Side-chain swaps in a nanobody against cytokinin riboside 5'-monophosphate phosphoribohydrolase

The target, cytokinin riboside 5'-monophosphate phosphoribohydrolase, had the sequence: MKSIAVYCGSSLGNDPKIVIDAQKLGTALAEQKITMIYGGSKIGIMGTVANAVLENGGKVIGVIPEFLKRKEIVHDSVDEMYTTKTMVERKMKMIDLSEGFIALPGGFGTLEELFEVITALQLAQIPHPVAILNSNGYYDELIAMMKKMIQKGLLKEKNFDMLIIETDISKLLERMRNFVPNAVPKWITAKE

The starting nanobody had the sequence: EVQLVESGGGLVQPGGSLTLSCAASGFSIHTITFAWYRQAPGKKRELVAGIGSRGRTGYMDSVKGRFTISRDNAKNSVYLQMNSLRAEDTAVYYCATVAAYDFKDYSDLAVVALWGQGTLVTVSS

Folding the sequences together gives this model.
């Protein structure tokens, strides 16, 4: 696992424990020589993680669509920056560059990105770990909703169990490193 | 609970020295970037100095050569050594955690994630 996509908020928010965890994640990625792949912003939680990687001598690759490429937003200190025409191209490029995915706290865009890779993993379109850092309980209600999907028979427990959900960064990264994808998902026909 | 607590402020004569301390609790500082800001009466809060998690420092021109920011990860603390103090240095000094990479961006207070309570430094003869 040489590269990880980090999905997270474009604003800094108002919870310092989330920002501290973002800084700790960025530091850990740099120390483990894992390239960070991210949305290319110098602000918000996105910028926080990227800045922590750079501060600690790590490598950062940004992917930003043209319509968001503004001087006040674009990180000008990352190692590489890819510019895409569309958000779809941005999301696909981030997936193509990455051998793992971590969601930090964020808004709708973060959740969209997270569930795209969760679904890709469930459908065996990618063989890579998908993780949620549940910083300061931010994702407690989302996790409860996913458990309700299981309870109502709309999500199989084995598909939920593919997700790595942790509050501790070291444990999250260790579980991602040891991730073994399911051999053959039974999603096409349900004949078995 | 996470917090920052400053100490070491006080009354000092021009040309004197003070050391401000900032103790962090509820988190380890070893991965965190810090800065000192100050606010004089009737003025906006302004950047003084910053220090990255690996010890890279930056200073505003008004304090360069007189102030030294440092960190001690084992004591979970950040310090501001202030020498050759002037009346213009009179302010409430705030320790803060900062989510910016380049020192030039620390002046935008929106990059601050956590503020301390402040400690008053008065430079008066």
């Amino acid at each position: 696992m040489k590269s990880i996509a980090v999905y997270c908020g474009s604003s800094l928010g108002n919870d310092p424990k989330i920002v501290i965890d973002a800084q700790k994640l960025g530091t850990a990625l740099a120390e483990q020589k894992i390239t960070m792949i991210y949305g290319g912003s110098k602000i918000g939680i996105m910028g926080t993680v990227a800045n922590a990687v750079l501060e600690n001598g790590g490598k950062v690759i940004g992917v930003i669509p043209e319509f968001l490429k503004r001087k006040e937003i674009v990180h000008d200190s990352v190692d590489e920056m890819y510019t895409t025409k569309t958000m779809v191209e941005r999301k696909m490029k981030m997936i193509d560059l990455s051998e793992g995915f971590i969601a930090l706290p964020g808004g709708f865009g973060t959740l969209e990105e997270l569930f795209e890779v969760i679904t890709a993993l469930q459908l065996a379109q990618i063989p890579h770990p998908v993780a949620i850092l549940n910083s300061n309980g931010y994702y407690d209600e989302l996790i409860a909703m996913m458990k309700k999907m299981i309870q109502k028979g709309l999500l199989k427990e084995k598909n939920f169990d593919m997700l790595i959900i942790e509050t501790d960064i070291s444990k999250l990264l260790e579980r991602m490193r040891n991730f073994v994808p399911n051999a053959v998902p039974k999603w096409i026909t349900a004949k078995e | 609970e996470v917090q920052l607590v400053e100490s070491g402020g006080g009354l000092v004569q021009p040309g004197g020295s003070l050391t401000l301390s900032c103790a962090a609790s509820g988190f380890s500082i070893h991965t965190i970037t810090f800065a000192w800001y100050r606010q004089a009466p009737g003025k906006k809060r302004e950047l003084v100095a910053g220090i990255g998690s690996r010890g890279r420092t930056g200073y505003m021109d008004s304090v360069k050569g007189r102030f030294t920011i440092s960190r001690d990860n084992a004591k979970n603390s950040v310090y501001l050594q202030m020498n050759s103090l002037r009346a213009e240095d009179t302010a409430v000094y705030y320790c803060a955690t900062v989510a910016a990479y380049d020192f030039k961006d620390y002046s935008d207070l929106a990059v601050v994630a956590l503020w301390g309570q402040g400690t008053l430094v008065t430079v008066s003869s």

The site lay mainly on two helical stretches of the target, P16 to T27 and T48 to N56, with L12 and S77 in loops. Numbering is sequential along each chain and follows no antibody scheme. The binder met the first stretch with framework V2, CDR1 residues F27, T31 and I32, and CDR3 residues V98, A113 and L114. It met the second with CDR2 residues S53, R54 and R56, and CDR3 residues A99 and Y101. All structures and outcomes here were computed, and none was tested by experiment. Each design was made from the current lead, the best sequence up to that point, and compared with it.

The first design carried A99T in CDR3, and predicted affinity increased greatly. Like the alanine, the threonine rested against target L12 and T48 and made a backbone hydrogen bond to N51. Since the partners were unchanged, the contacts alone did not explain the gain, although a small branched side chain may have filled the space better. This design became the current lead.

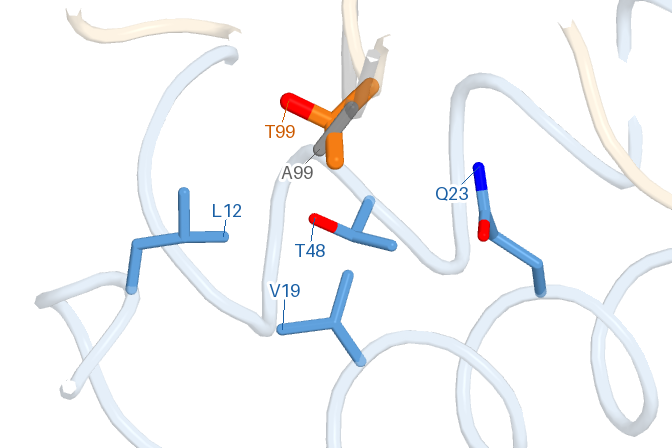
Binder swap A99T, with the old side chain in gray, the new one in orange, and target L12, V19, Q23 and T48 in blue. Each close-up shows one of several predicted models, with close polar atoms joined by dashes; the description keeps to bonds found in a majority of the models.

With V111G, also in CDR3, the design came out ahead in the prediction. The valine had no consistent contact with the target, and the glycine only grazed target L12. The benefit may have come from the shape of the loop, because glycine allows backbone angles that valine does not. The swap was carried forward.

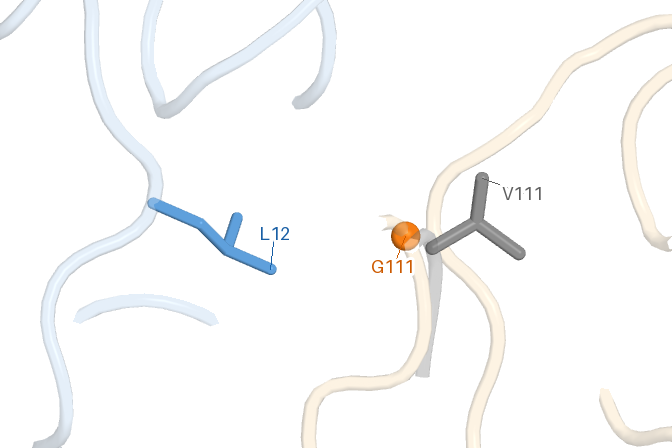
Binder swap V111G beside target L12.

The CDR3 swap T99S lowered predicted affinity. In the current lead, T99 lay against target T48 and made the backbone hydrogen bond to N51, and serine did both as well. Serine keeps the hydroxyl of threonine but lacks its methyl group, which suggested that the methyl supplied useful packing or steadied the loop. Threonine stayed.

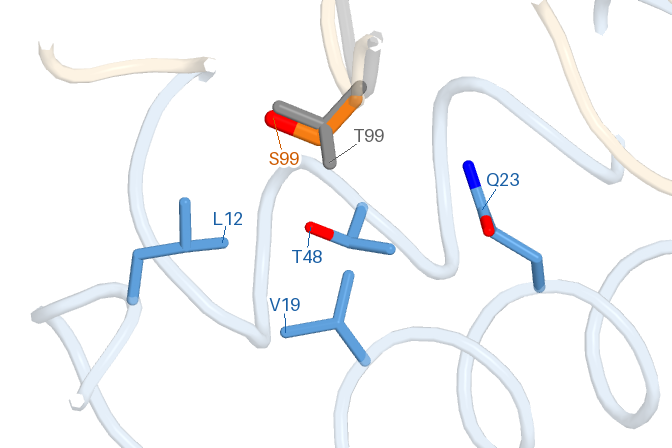
Binder swap T99S with target L12, V19, Q23 and T48.

F27L+Y101W changed CDR1 and CDR3 together and came out far behind in the prediction. Binder F27 had covered target I20, while Y101 had lain across N51, L54, E55 and S77. The new design could not be placed reliably on the target, so its contacts were unknown, and this result alone could not divide the loss between the swaps.

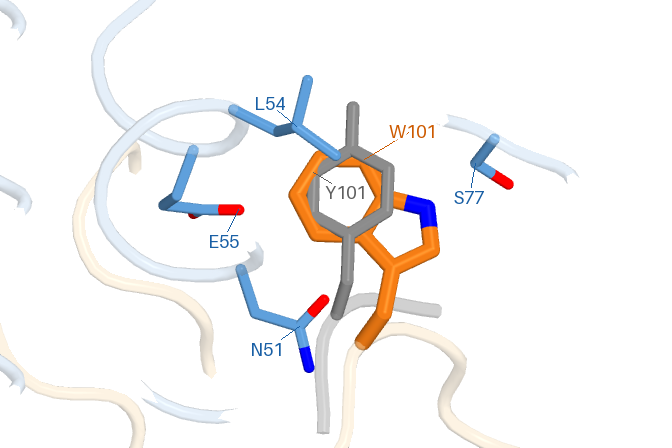
Binder swap Y101W with target N51, L54, E55 and S77.

For I32V+D102L, again in CDR1 and CDR3, predicted affinity was higher. Binder I32 had packed against target I20 and Q23, whereas the shorter valine just reached Q23. Binder D102 had sat near the like-charged target D76, and the neutral leucine lightly touched S77. Binder T31 also picked up packing against target K24. Relief of charge repulsion was a plausible cause, but neither swap was tried alone. Both entered the current lead.

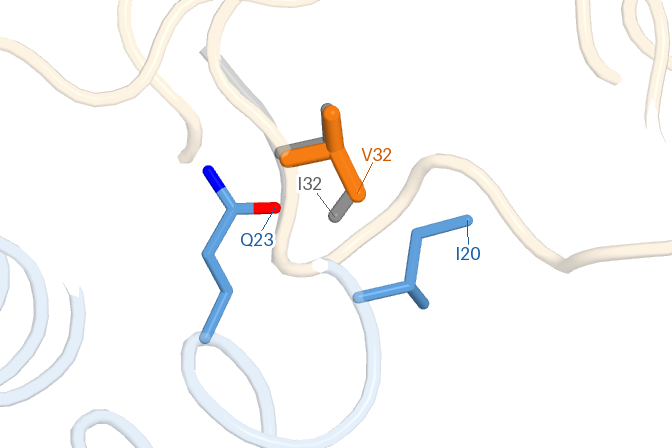
Binder swap I32V next to target I20 and Q23.

The pair F27V+Y101I, in CDR1 and CDR3, decreased predicted affinity sharply. It replaced the aromatic rings that had met target I20 and the patch of N51, L54, E55 and S77. No dependable model of the complex emerged. Smaller branched side chains may have been unable to cover the same surfaces, though the share of each swap was unknown.

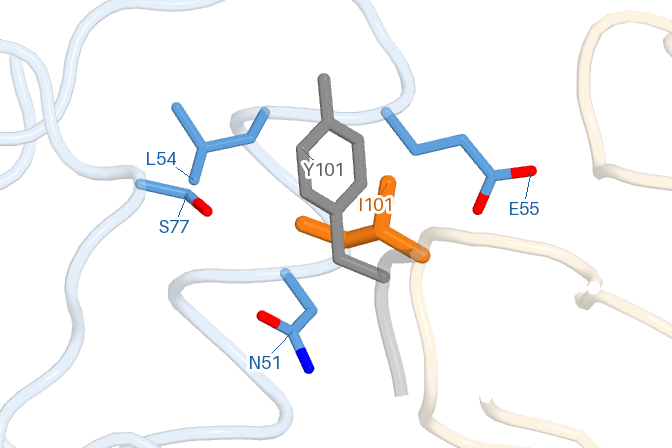
Binder swap Y101I with target N51, L54, E55 and S77.

G52H+A110L, in CDR2 and CDR3, gave a much lower predicted affinity. Binder G52 had only brushed target E55, and the histidine both packed against it and hydrogen-bonded to it. Binder position 110 stayed in marginal contact with target L12. The added contacts did not account for the loss; one or both of the larger side chains may have strained the loops.

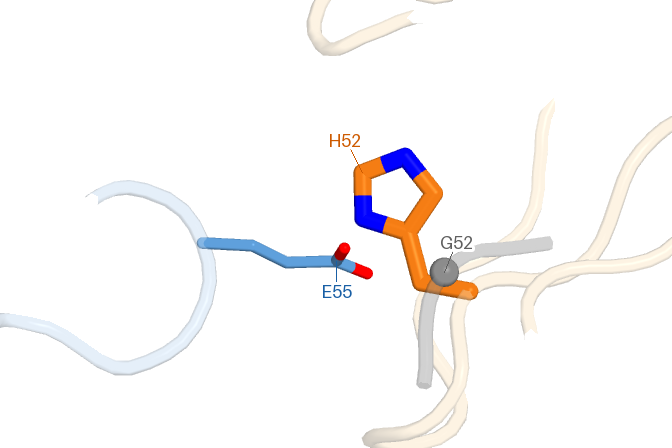
Binder swap G52H beside target E55.

On its own, the CDR1 swap F27L came out behind in the prediction. Leucine still met target I20, and binder T99 gained contact with L12, but framework V2 lost its packing against target P16. The phenylalanine ring may therefore have helped to seat the neighbouring framework. The loss was smaller than with F27L+Y101W, suggesting that the tryptophan had added a cost, although the lead had changed in between.

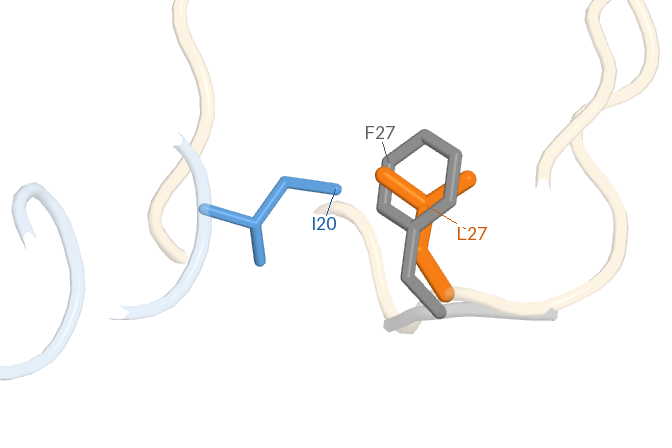
Binder swap F27L beside target I20.

Predicted affinity decreased with T31Y+L114W, in CDR1 and CDR3. The tyrosine kept the contacts of binder T31 with target K24 and T27 and added Q23, while the tryptophan sat against P16 as the leucine had. The contacts showed no clear defect, but at least one of these positions seemed poorly suited to a bulky aromatic ring.

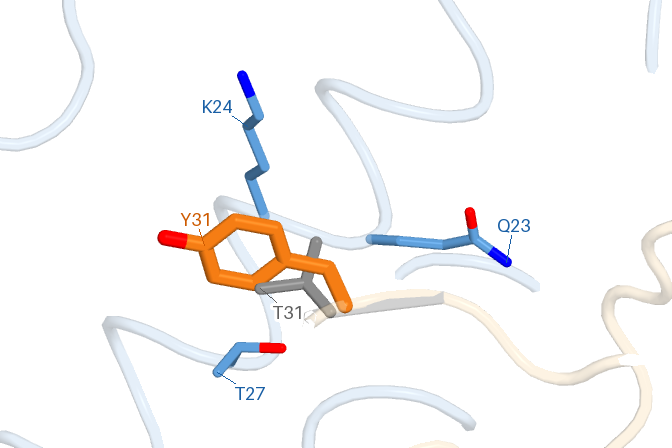
Binder swap T31Y with target Q23, K24 and T27.

The design with G52L in CDR2 fell behind the current lead in the prediction. Leucine packed against target E55, which glycine had hardly reached, and binder T33 and S53 gained hydrogen bonds to the same glutamate. As in the histidine design, more contact with E55 accompanied a poorer result. Glycine may have been valuable here for its small size or its backbone freedom.

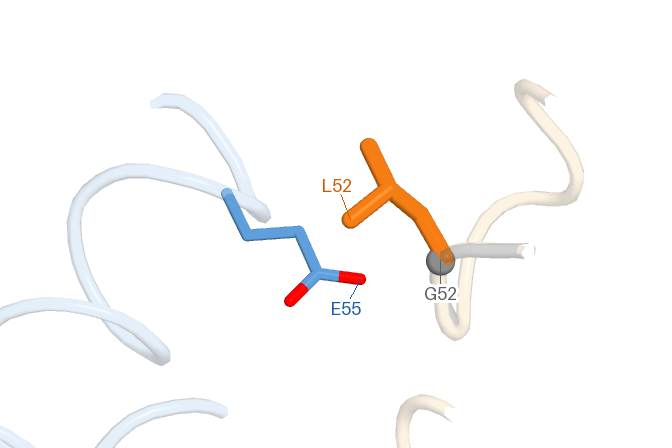
Binder swap G52L beside target E55.

With Y101R in CDR3, predicted affinity was lower. Arginine retained the packing against target N51, L54 and E55 but lost S77, and it formed no salt bridge with E55 despite its opposite charge. A flat aromatic ring probably suited this patch, with its nonpolar L54, better than a flexible charged chain.

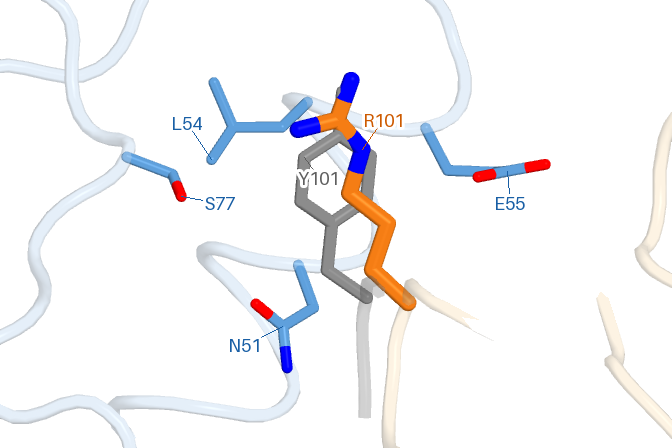
Binder swap Y101R with target N51, L54, E55 and S77.

R54N+L102S, in CDR2 and CDR3, came out far behind in the prediction. In the current lead, R54 leaned on target N56; the asparagine instead packed against E55 and hydrogen-bonded to its backbone. Binder T33 also gained a hydrogen bond to E55, while S102 lost the light touch that leucine had made on target S77. Either lost contact could have mattered, and the new bonds evidently did not compensate.

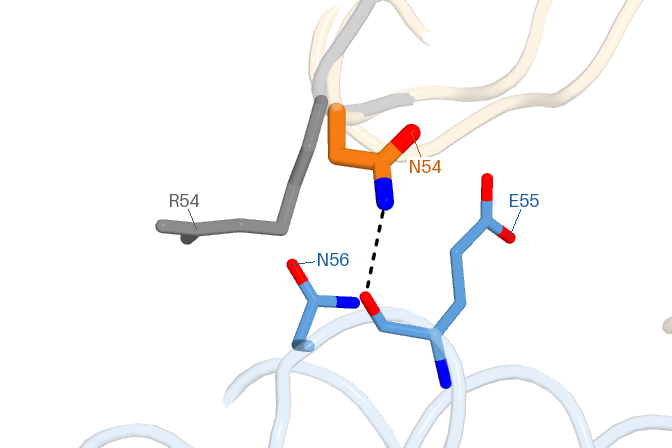
Binder swap R54N with target E55 and N56.

The CDR2 swap S53G brought a large decrease in predicted affinity. Serine had been in faint contact with target E55 and N56, and glycine kept only the touch on E55. In CDR1, binder T31 gained a hydrogen bond to target T27 but lost its packing against K24. So large an effect from so peripheral a residue suggested that serine helped to hold the shape of CDR2.

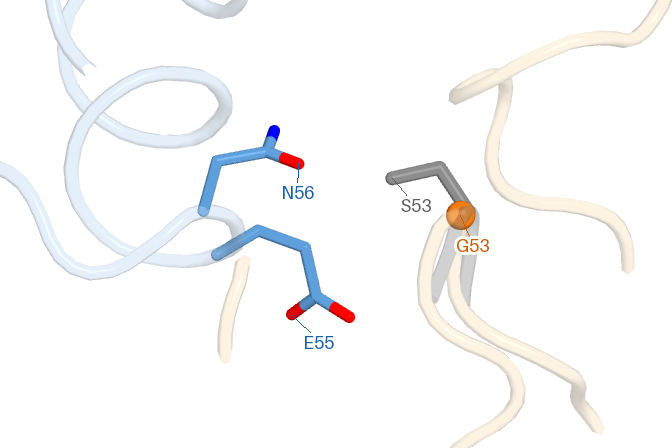
Binder swap S53G with target E55 and N56.

R56K, also in CDR2, left predicted affinity about the same. Arginine had formed a salt bridge with target E55, whereas lysine made no lasting contact. The bridge apparently contributed little, as is common where water competes for charged groups. The current lead kept its arginine.

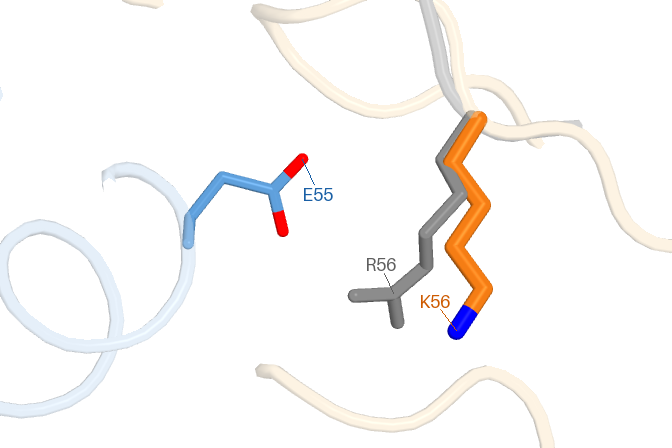
Binder swap R56K beside target E55.

For S53A+T99V, in CDR2 and CDR3, predicted affinity was lower. Alanine made a backbone hydrogen bond to target E55, where serine had only skirted E55 and N56. Valine kept the contact with T48 and the backbone bond to N51, and added packing against L12. These contacts did not explain the decline. Each swap removed a hydroxyl group, and either removal might have been responsible.

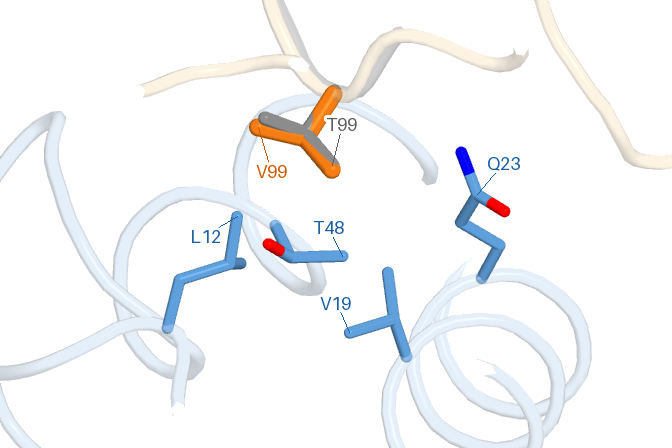
Binder swap T99V with target L12, V19, Q23 and T48.

The CDR3 pair Y101R+K104R came out far behind in the prediction. R101 met target N51 and L54 but lacked the tyrosine's contacts with E55 and S77. Neither lysine nor arginine at binder position 104 engaged the target consistently. Because the loss exceeded that of Y101R alone, K104R appeared to add a cost in this combination, perhaps by shifting the loop.

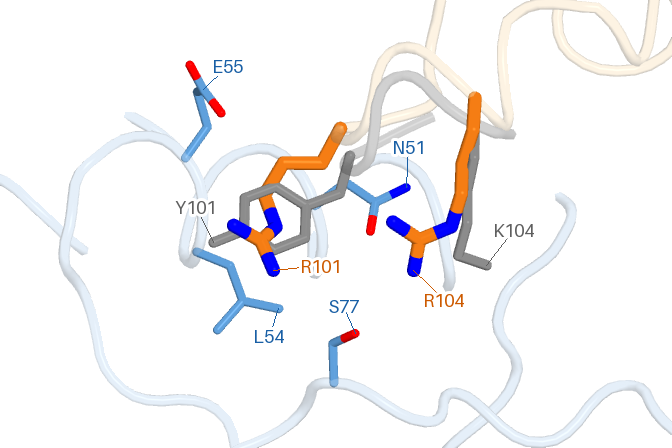
Binder swaps Y101R+K104R with target N51, L54, E55 and S77.

With T99Y in CDR3, predicted affinity decreased greatly. Threonine had sat against target T48 with a backbone hydrogen bond to N51, and the tyrosine design gave no trustworthy bound arrangement to compare. Where the binder's backbone ran this close to a helix, there was probably too little room for a large ring.

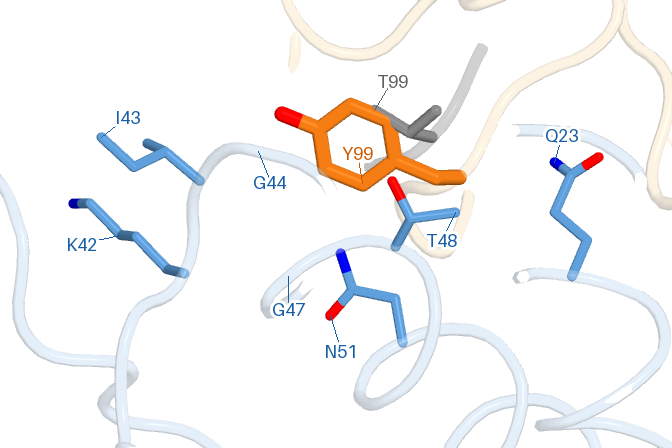
Binder swap T99Y with target Q23, K42, I43, G44, G47, T48 and N51.

The CDR2 swap R54H came out behind in the prediction. Histidine kept the packing against target N56, added a hydrogen bond to it and also met E55, so the contacts gave no evident reason for the loss. Both histidine and the earlier asparagine were shorter than arginine and lacked its full positive charge, which may have been useful near the acidic E55.

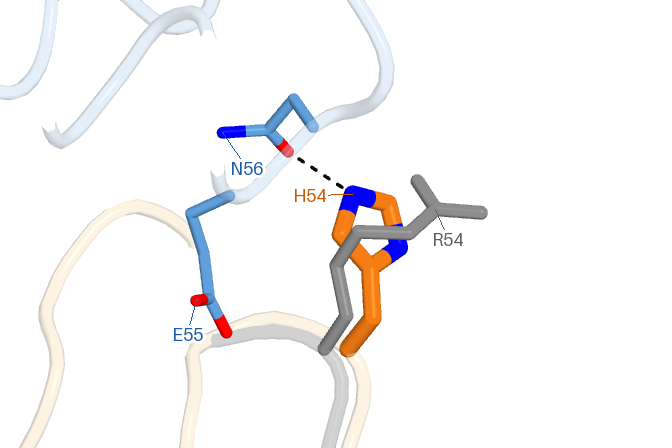
Binder swap R54H with target E55 and N56.

The best design overall was I32V+A99T+D102L+V111G. Its predicted affinity was much higher than that of the starting nanobody, and its interface was modelled with confidence. Its sequence was: EVQLVESGGGLVQPGGSLTLSCAASGFSIHTVTFAWYRQAPGKKRELVAGIGSRGRTGYMDSVKGRFTISRDNAKNSVYLQMNSLRAEDTAVYYCATVTAYLFKDYSDLAGVALWGQGTLVTVSS

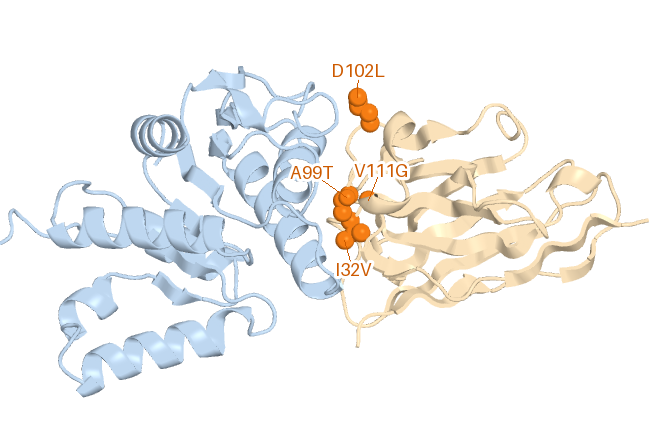
The whole final complex, with the target in pale blue, the binder in pale orange and the side chains that differ from the start as orange spheres.

Against this target, the predictions favored a binder that covered both helical stretches with closely fitted side chains. On the first, binder F27 lay against target I20, where phenylalanine did better than leucine. Around it, binder V2 met P16 and K17, L114 met P16, A113 met V19, T31 met K24 and T27, and V98 made a backbone hydrogen bond to Q23. On the second, binder position 99 did best with a small branched threonine against T48 and N51, and position 101 with a tyrosine spanning N51, L54, E55 and S77. Arginine was preferred at binder position 54, beside target N56, while position 56 accepted either arginine or lysine.

At the margins of the interface, the predictions favored glycine at binder positions 52 and 111, serine at 53, and V32 together with an uncharged L102 in place of the aspartate near target D76. They disfavored a large ring at 99, bulk at 52, glycine at 53, paired aromatic rings at 31 and 114, and every tested design that replaced Y101. They also gave no support to adding contacts with target E55 for their own sake, since the designs that gained them came out behind.